# Tuning a nanobody against a bacterial immunity protein

The target is immunity protein 10 of a polymorphic toxin system from Pseudomonadota.

Target sequence: MMTYDLYGVECLNLVSAKAQIEALAGILFEERDSTYHGGVYYLYGDNSSEHFVLKNNIDPYDGEPVEQEFSDYPVLLYVNATGRSLELMEILKRKAGFSLLRHEVF

Starting nanobody: QVQLQESGGGLVQAGGSLRLSCKASGIGSGFRYMTWYRQAPGKERELVALIMSNGSIGTVDSVKGRFTISRDNVQNTVYLEMNNLKPEDTAVYYCNAFMKYNDTEYWGQGTQVTVSS

The two are predicted to dock like this:
């Protein structure tokens, strides 16, 4: 029922990616800062419902990619617990150039 | 060189079934996911279903429970099984492959599905 999608983008920095997602998906991110998420990151929603996490693909502790398999993607978007996975894919892939990297259904 | 060829379209009465095939040559295991899209006359092309290289699938709500995407790795063929077809499913159906590297996409030529009432 719940889908967890991972997207990556090569050509945008974190702030530019935030602005594009907000415009296309009609949401507002909150800025957060956490060592766990690689420093500054952006959050929409909460763990009880659909929630997005937008962050750099770098562990600030050791400088390694958070997603080792996808090291070519410096910015990552996690689209979590969503019921509108393919609708969002159409928007993000076609209009903002995000690449769908992982798609999991729970 | 990757080439995609769709087949299995045709004319069918409402409530009927069709199975579309997308044979992928030259693709091997180099794709991240494959998708079915459709385009009805006068409308924009829309995503219908996807299958990841690891076998995970997704389908849009309008066809959920009626359409099933699957893949045969030996034959490098992706299928779209369409059941309980409705006139609004009438469209040209396109296969697409999204590659693991450099975001390259390949498209098939399309196959017509016509559902009569």

The site on the target spans a helix bearing Leu86, Met89, Glu90 and Lys93, a strand including Ser99 to His103, and loops bearing Glu10, Phe70, Asp72 and Tyr73. Numbering is sequential along each chain rather than following an antibody scheme.

Each trial changes the template, meaning the best nanobody so far. All structures and binding outcomes here are computed predictions, not experimental measurements.

## Trial 1: Glu105Asp

Glu105Asp reads as a gain in predicted affinity. Both acids at this CDR3 position form a salt bridge with target Lys93, but aspartate is one carbon shorter. Binder Tyr33 takes over from Tyr37 in hydrogen bonding to that lysine, so the shorter acid may position it more favorably. The variant becomes the template.

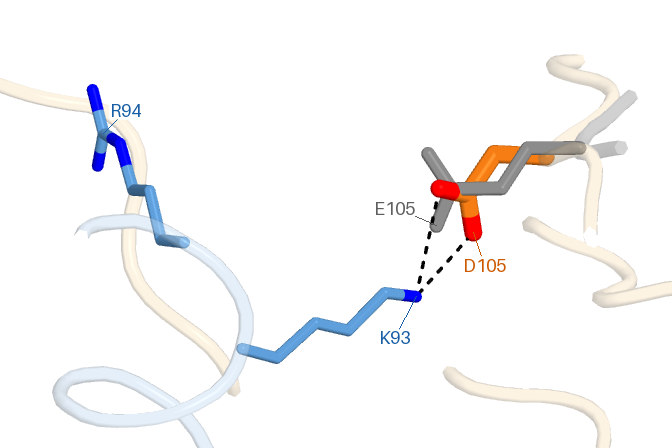
Glu105Asp with target Lys93 and Arg94, showing the old side chain in gray, the new in orange and target residues in blue. In every panel, a dashed line is a polar contact in that particular model; only those that persist from model to model count as bonds in the text.

## Trial 2: Leu50Gly/Asp105Gly

With Leu50Gly/Asp105Gly, modelled binding appears greatly diminished. In the template, Leu50 in CDR2 rests against target Met89 and His103, while binder Asp105 pairs with target Lys93. Glycine supplies neither bulk nor charge, and no reliable complex emerges. Either loss could be responsible.

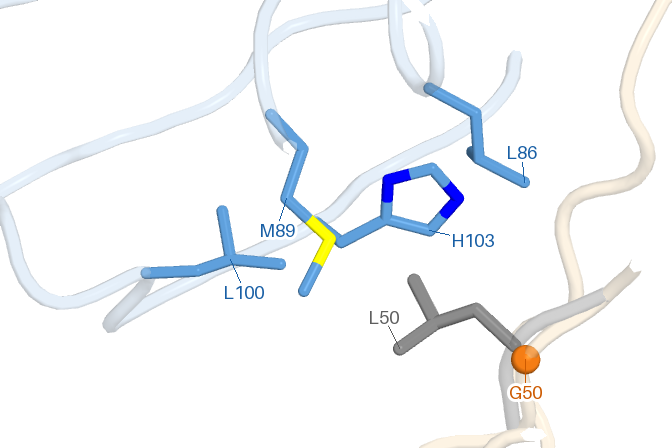
Leu50Gly overlaid on the earlier pose, with target Leu86, Met89, Leu100 and His103.

## Trial 3: Arg32Lys

For predicted binding, Arg32Lys is strongly detrimental. Arg32 in CDR1 lies against target Leu101, whereas the lysine variant cannot be placed with confidence. Since the positive charge is retained, arginine's reach or its flat guanidinium group probably matters.

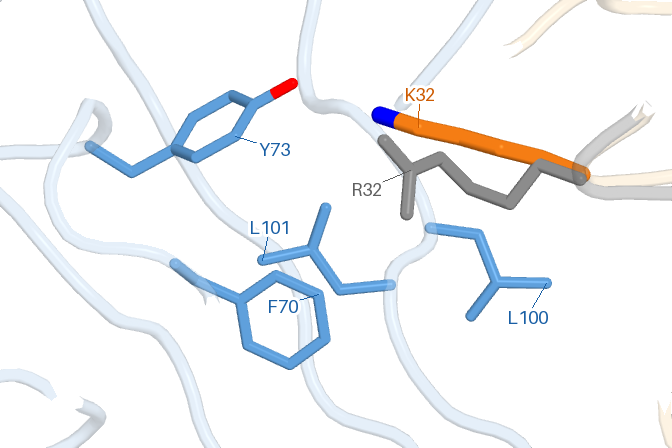
Arg32Lys overlaid on the earlier pose, with target Phe70, Tyr73, Leu100 and Leu101.

## Trial 4: Ile57Thr/Asp103Arg

Computed binding by the Ile57Thr/Asp103Arg variant surpasses the template's. Asp103 in CDR3 holds a negative charge near target Glu10. Arginine replaces that mismatch with salt bridges to target Glu10 and Asp72, and packs against target Tyr73 while keeping a hydrogen bond to it.

In CDR2, position 57 keeps its backbone hydrogen bond to target His103. Charge reversal is therefore the likelier explanation, although this trial cannot separate the changes. Both carry forward.

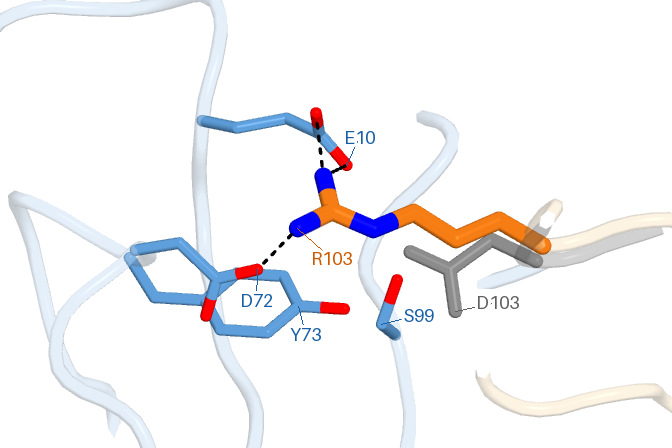
Asp103Arg with target Glu10, Asp72, Tyr73 and Ser99.

## Trial 5: Tyr33Ile/Gly58Glu

The prediction for Tyr33Ile/Gly58Glu is a large loss in affinity. Tyr33 in CDR1 does two jobs, packing against target Met89 and Leu100 and hydrogen bonding to target Lys93. Gly58 in CDR2 only grazes target Leu86 and His103. The variant has no dependable pose, perhaps because isoleucine lacks the ring and hydroxyl, or because glutamate fits poorly.

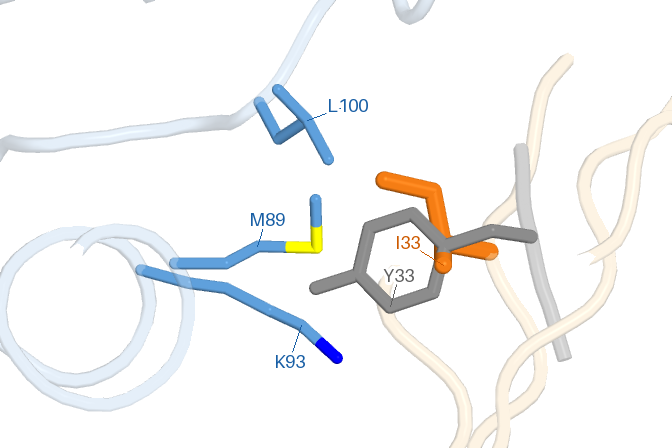
Tyr33Ile with target Met89, Lys93 and Leu100.

## Trial 6: Ser56Lys/Arg103His

In the presence of Ser56Lys/Arg103His, predicted binding falls sharply, and the binder's placement becomes uncertain. Ser56 in CDR2 hydrogen bonds to the backbone of target His103, which a long lysine may be unable to do. At binder position 103, histidine is shorter than arginine and mostly uncharged, so it is probably a poor partner for target Glu10 and Asp72.

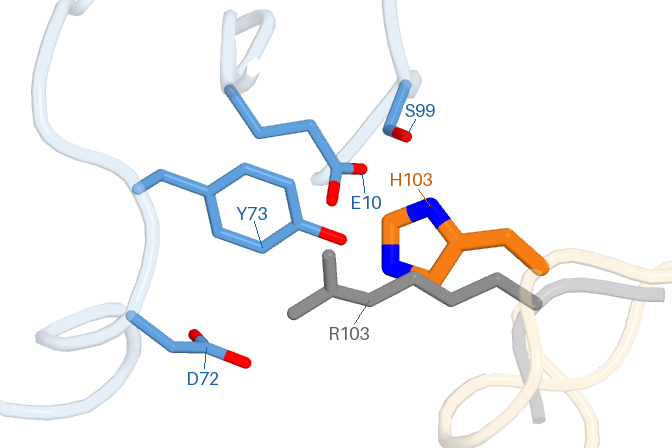
Arg103His overlaid on the earlier pose, with target Glu10, Asp72, Tyr73 and Ser99.

## Trial 7: Tyr33Asn/Phe98Gly

For modelled binding, Tyr33Asn/Phe98Gly is very harmful, leaving no trustworthy complex. Asparagine can hydrogen bond but is unlikely to cover target Met89 and Leu100 as tyrosine does. Phe98 in CDR3 only brushes target Lys93 and Ser99, though glycine there could loosen the loop.

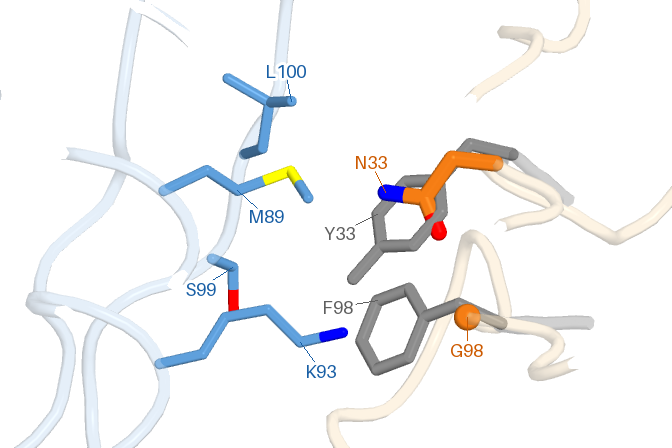
Tyr33Asn/Phe98Gly with target Met89, Lys93, Ser99 and Leu100.

## Trial 8: Arg32Val/Met52Trp

The Arg32Val/Met52Trp variant trails far behind the template in predicted binding. The template's Arg32 lies against target Phe70 and Leu101, and its CDR2 residue Met52 against target Arg102 and His103. Valine may be too short and tryptophan too bulky, but without a reliable pose both ideas remain conjecture.

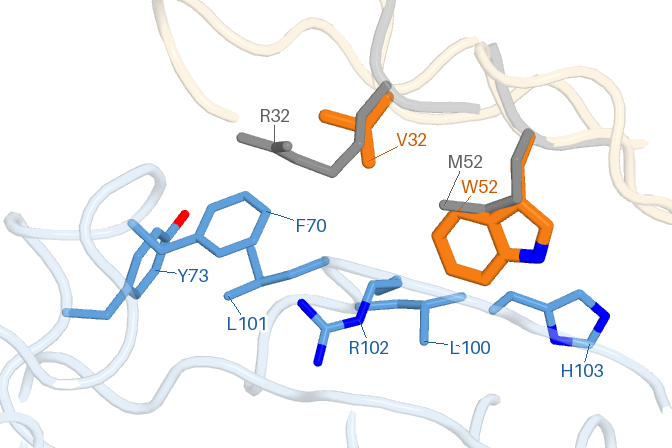
Arg32Val/Met52Trp overlaid on the earlier pose, with target Phe70, Tyr73 and Leu100 through His103.

## Trial 9: Phe98Leu

Phe98Leu reads as a large loss in computed affinity. Phenylalanine lightly touches target Lys93 and Ser99, while leucine makes no consistent contact. So small a difference hardly explains the result. The ring may instead support CDR3 or neighboring binder side chains.

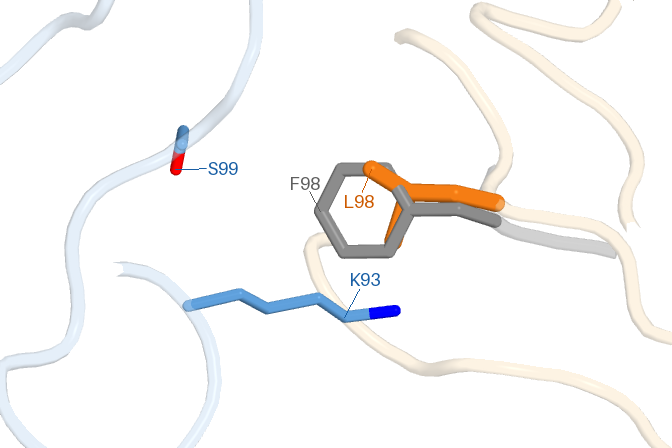
Phe98Leu with target Lys93 and Ser99.

## Trial 10: Arg32Thr/Tyr33Asp

With Arg32Thr/Tyr33Asp, binding is predicted to be much weaker, and no convincing pose remains. The original CDR1 pair covers target Phe70, Met89, Leu100 and Leu101. Two short polar residues probably suit this hydrophobic surface badly, even though aspartate could in principle pair with target Lys93.

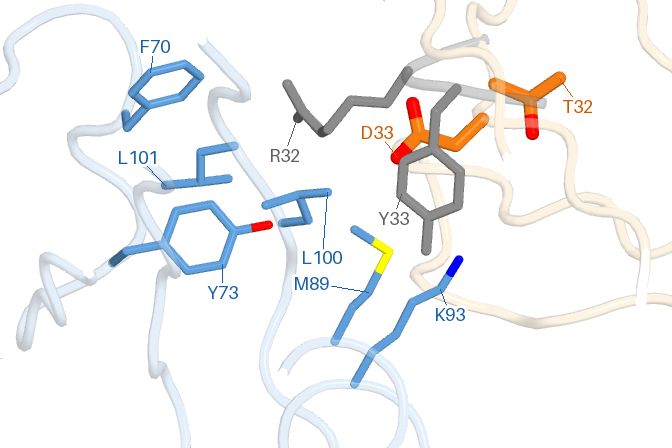
Arg32Thr/Tyr33Asp with target Phe70, Tyr73, Met89, Lys93, Leu100 and Leu101.

## Trial 11: Arg103Gly

For computed binding, Arg103Gly is severely detrimental, and the complex is no longer well defined. Glycine has no side chain to engage target Glu10, Asp72 and Tyr73. This single change suggests that arginine contributes attraction of its own, beyond removing the original aspartate's repulsion.

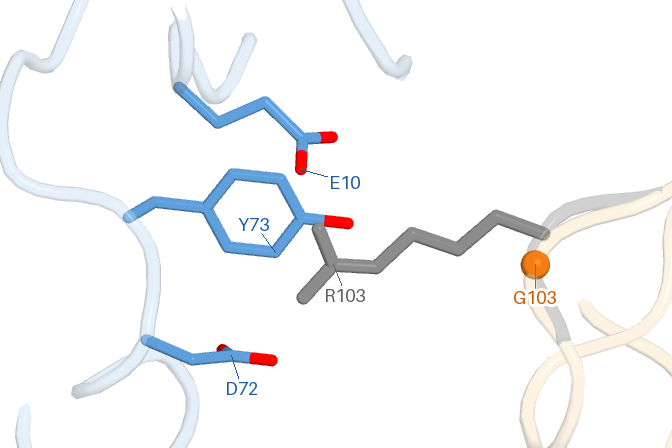
Arg103Gly overlaid on the earlier pose, with target Glu10, Asp72 and Tyr73.

## Trial 12: Ser56Val/Gly58Asp

Predicted binding by the Ser56Val/Gly58Asp variant exceeds the template's. Where glycine scarcely makes contact, binder Asp58 packs against target Leu86 and His103 and hydrogen bonds to the histidine. Binder positions 56 and 57 lose their hydrogen bonds to that residue, which Val56 only skims.

The new contacts plausibly outweigh these losses, although neither change is tested alone. Both enter the template.

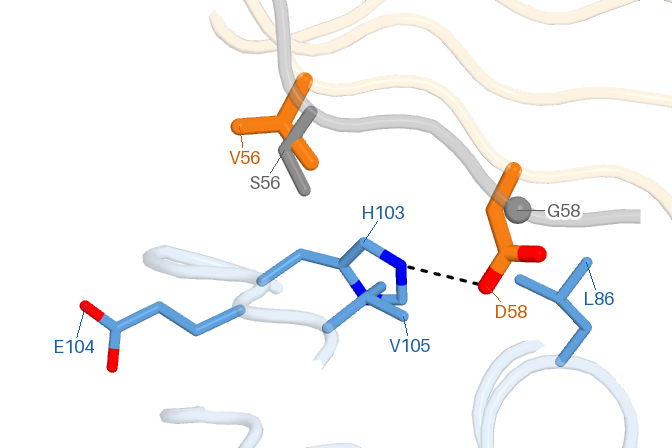
Ser56Val/Gly58Asp with target Leu86, His103, Glu104 and Val105.

## Trial 13: Met99Asp/Tyr101Arg

The expected result of Met99Asp/Tyr101Arg is a large drop in affinity. Neither CDR3 position contacts the target consistently, before or after, yet binder Arg103 loses its salt bridge to target Asp72. The new charges may act indirectly by reshaping the loop.

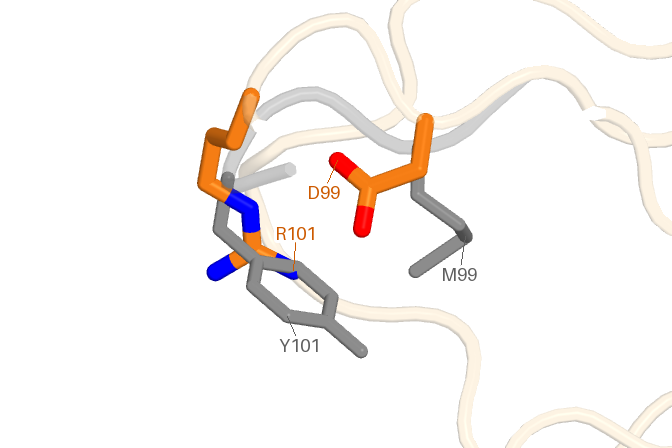
Met99Asp/Tyr101Arg, with the old binder overlaid on the new pose and no target residue close enough to draw.

## Trial 14: Phe98Leu

With Phe98Leu on the current template, modelled binding appears greatly reduced. Phenylalanine here packs against target Ser99, whereas leucine only grazes target Ser99 and Leu100. Binder Asn96 gains a hydrogen bond to target Lys93, but binder Arg103 loses one to target Tyr73, consistent with the ring organizing its surroundings.

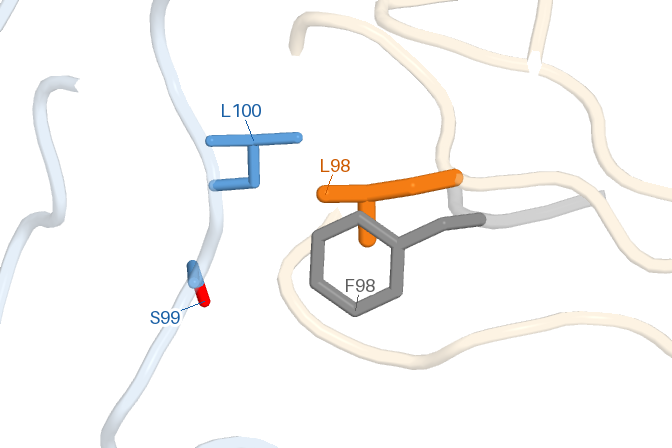
Phe98Leu with target Ser99 and Leu100.

## Trial 15: Phe98Leu/Asn102Thr

For predicted binding, Phe98Leu/Asn102Thr is highly unfavorable. Packing against target Ser99 disappears, and binder Leu47 loses its packing against target Glu90. Position 102 in CDR3 has no stable target contact in either form. Leucine is the likely cause, given its effect alone.

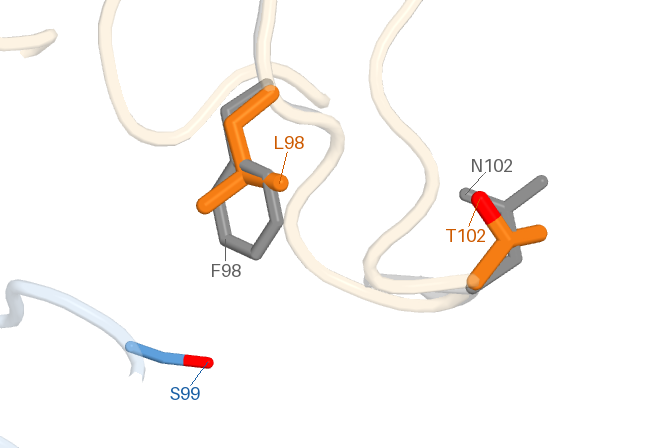
Phe98Leu/Asn102Thr with target Ser99.

## Trial 16: Gly28Leu/Phe98Leu

Computed binding by the Gly28Leu/Phe98Leu variant falls far short of the template's. Position 28 in CDR1 makes no lasting target contact either way. Binder position 98 loses its hold on target Ser99, and binder Tyr33 its hydrogen bond to target Lys93. The missing ring is probably enough to explain the outcome.

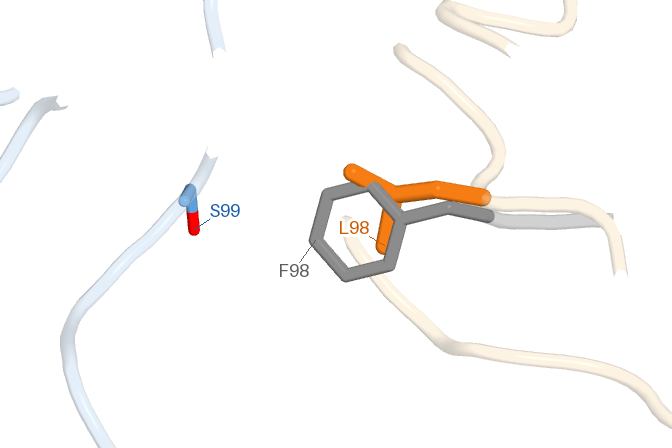
Phe98Leu with target Ser99.

## Trial 17: Gly30Asn/Phe98Leu

Gly30Asn/Phe98Leu reads as a steep loss in predicted affinity. Like the glycine it replaces, Asn30 in CDR1 finds no regular partner on the target, and binder Leu98 only just reaches target Ser99. The added polar group seems to offer little in return for the lost packing.

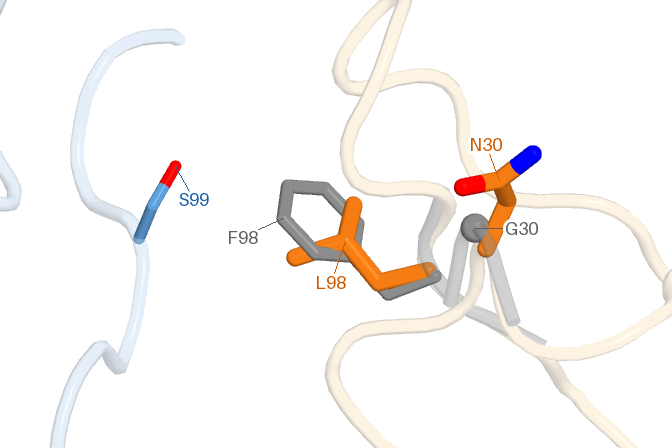
Gly30Asn/Phe98Leu with target Ser99.

## Trial 18: Phe98Leu/Tyr101Arg

In the presence of Phe98Leu/Tyr101Arg, modelled binding is much diminished. Contact with target Ser99 fades, and binder position 101 still does not engage the target. Binder Tyr37 and Asn96 gain hydrogen bonds to target Lys93 as Tyr33 loses its own, while binder Arg103 parts from target Tyr73. The new bonds apparently cannot offset the disruption.

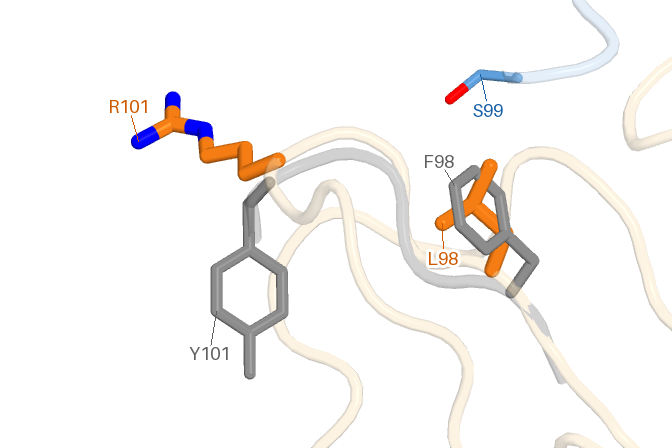
Phe98Leu/Tyr101Arg with target Ser99.

## The best design

The best design comes from trial 12 and carries Ser56Val/Ile57Thr/Gly58Asp/Asp103Arg/Glu105Asp. Its predicted binding is far better than the starting nanobody's, and its interface is modelled with confidence.

Final sequence: QVQLQESGGGLVQAGGSLRLSCKASGIGSGFRYMTWYRQAPGKERELVALIMSNGVTDTVDSVKGRFTISRDNVQNTVYLEMNNLKPEDTAVYYCNAFMKYNRTDYWGQGTQVTVSS

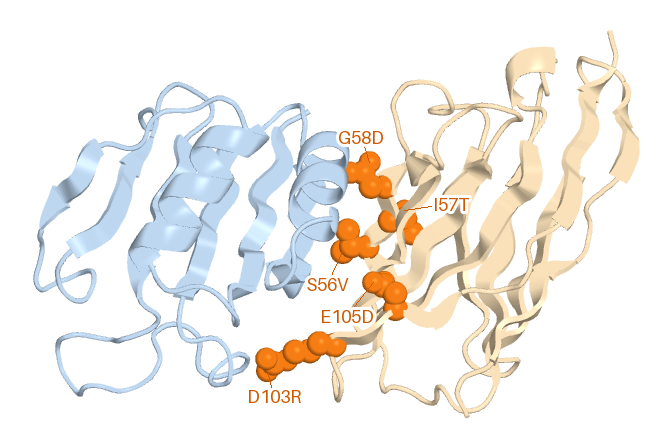
The final complex, with the target pale blue, the binder pale orange and side chains that differ from the start as orange spheres.

## What this target wants from a binder

The predictions favor matching charges in CDR3: arginine at 103 for target Glu10 and Asp72, and aspartate over glutamate at 105 for target Lys93. In CDR1, they favor long, flat-tipped Arg32 and aromatic Tyr33 across the target's hydrophobic surface, although Tyr33 is only ever changed alongside another residue.

In CDR2, the favored design sets hydrophobic Leu50 and Met52 against the target's helix and strand. A short acid at 58, introduced together with Val56, hydrogen bonds to target His103. Framework Tyr37, Leu47 and Val60 also contact the helix, but remain untested.

The predictions argue against lysine at binder position 32, glycine at 103, and adding charges at 99 and 101 together. They consistently favor keeping the aromatic ring of binder Phe98, even though its direct contact with the target is modest.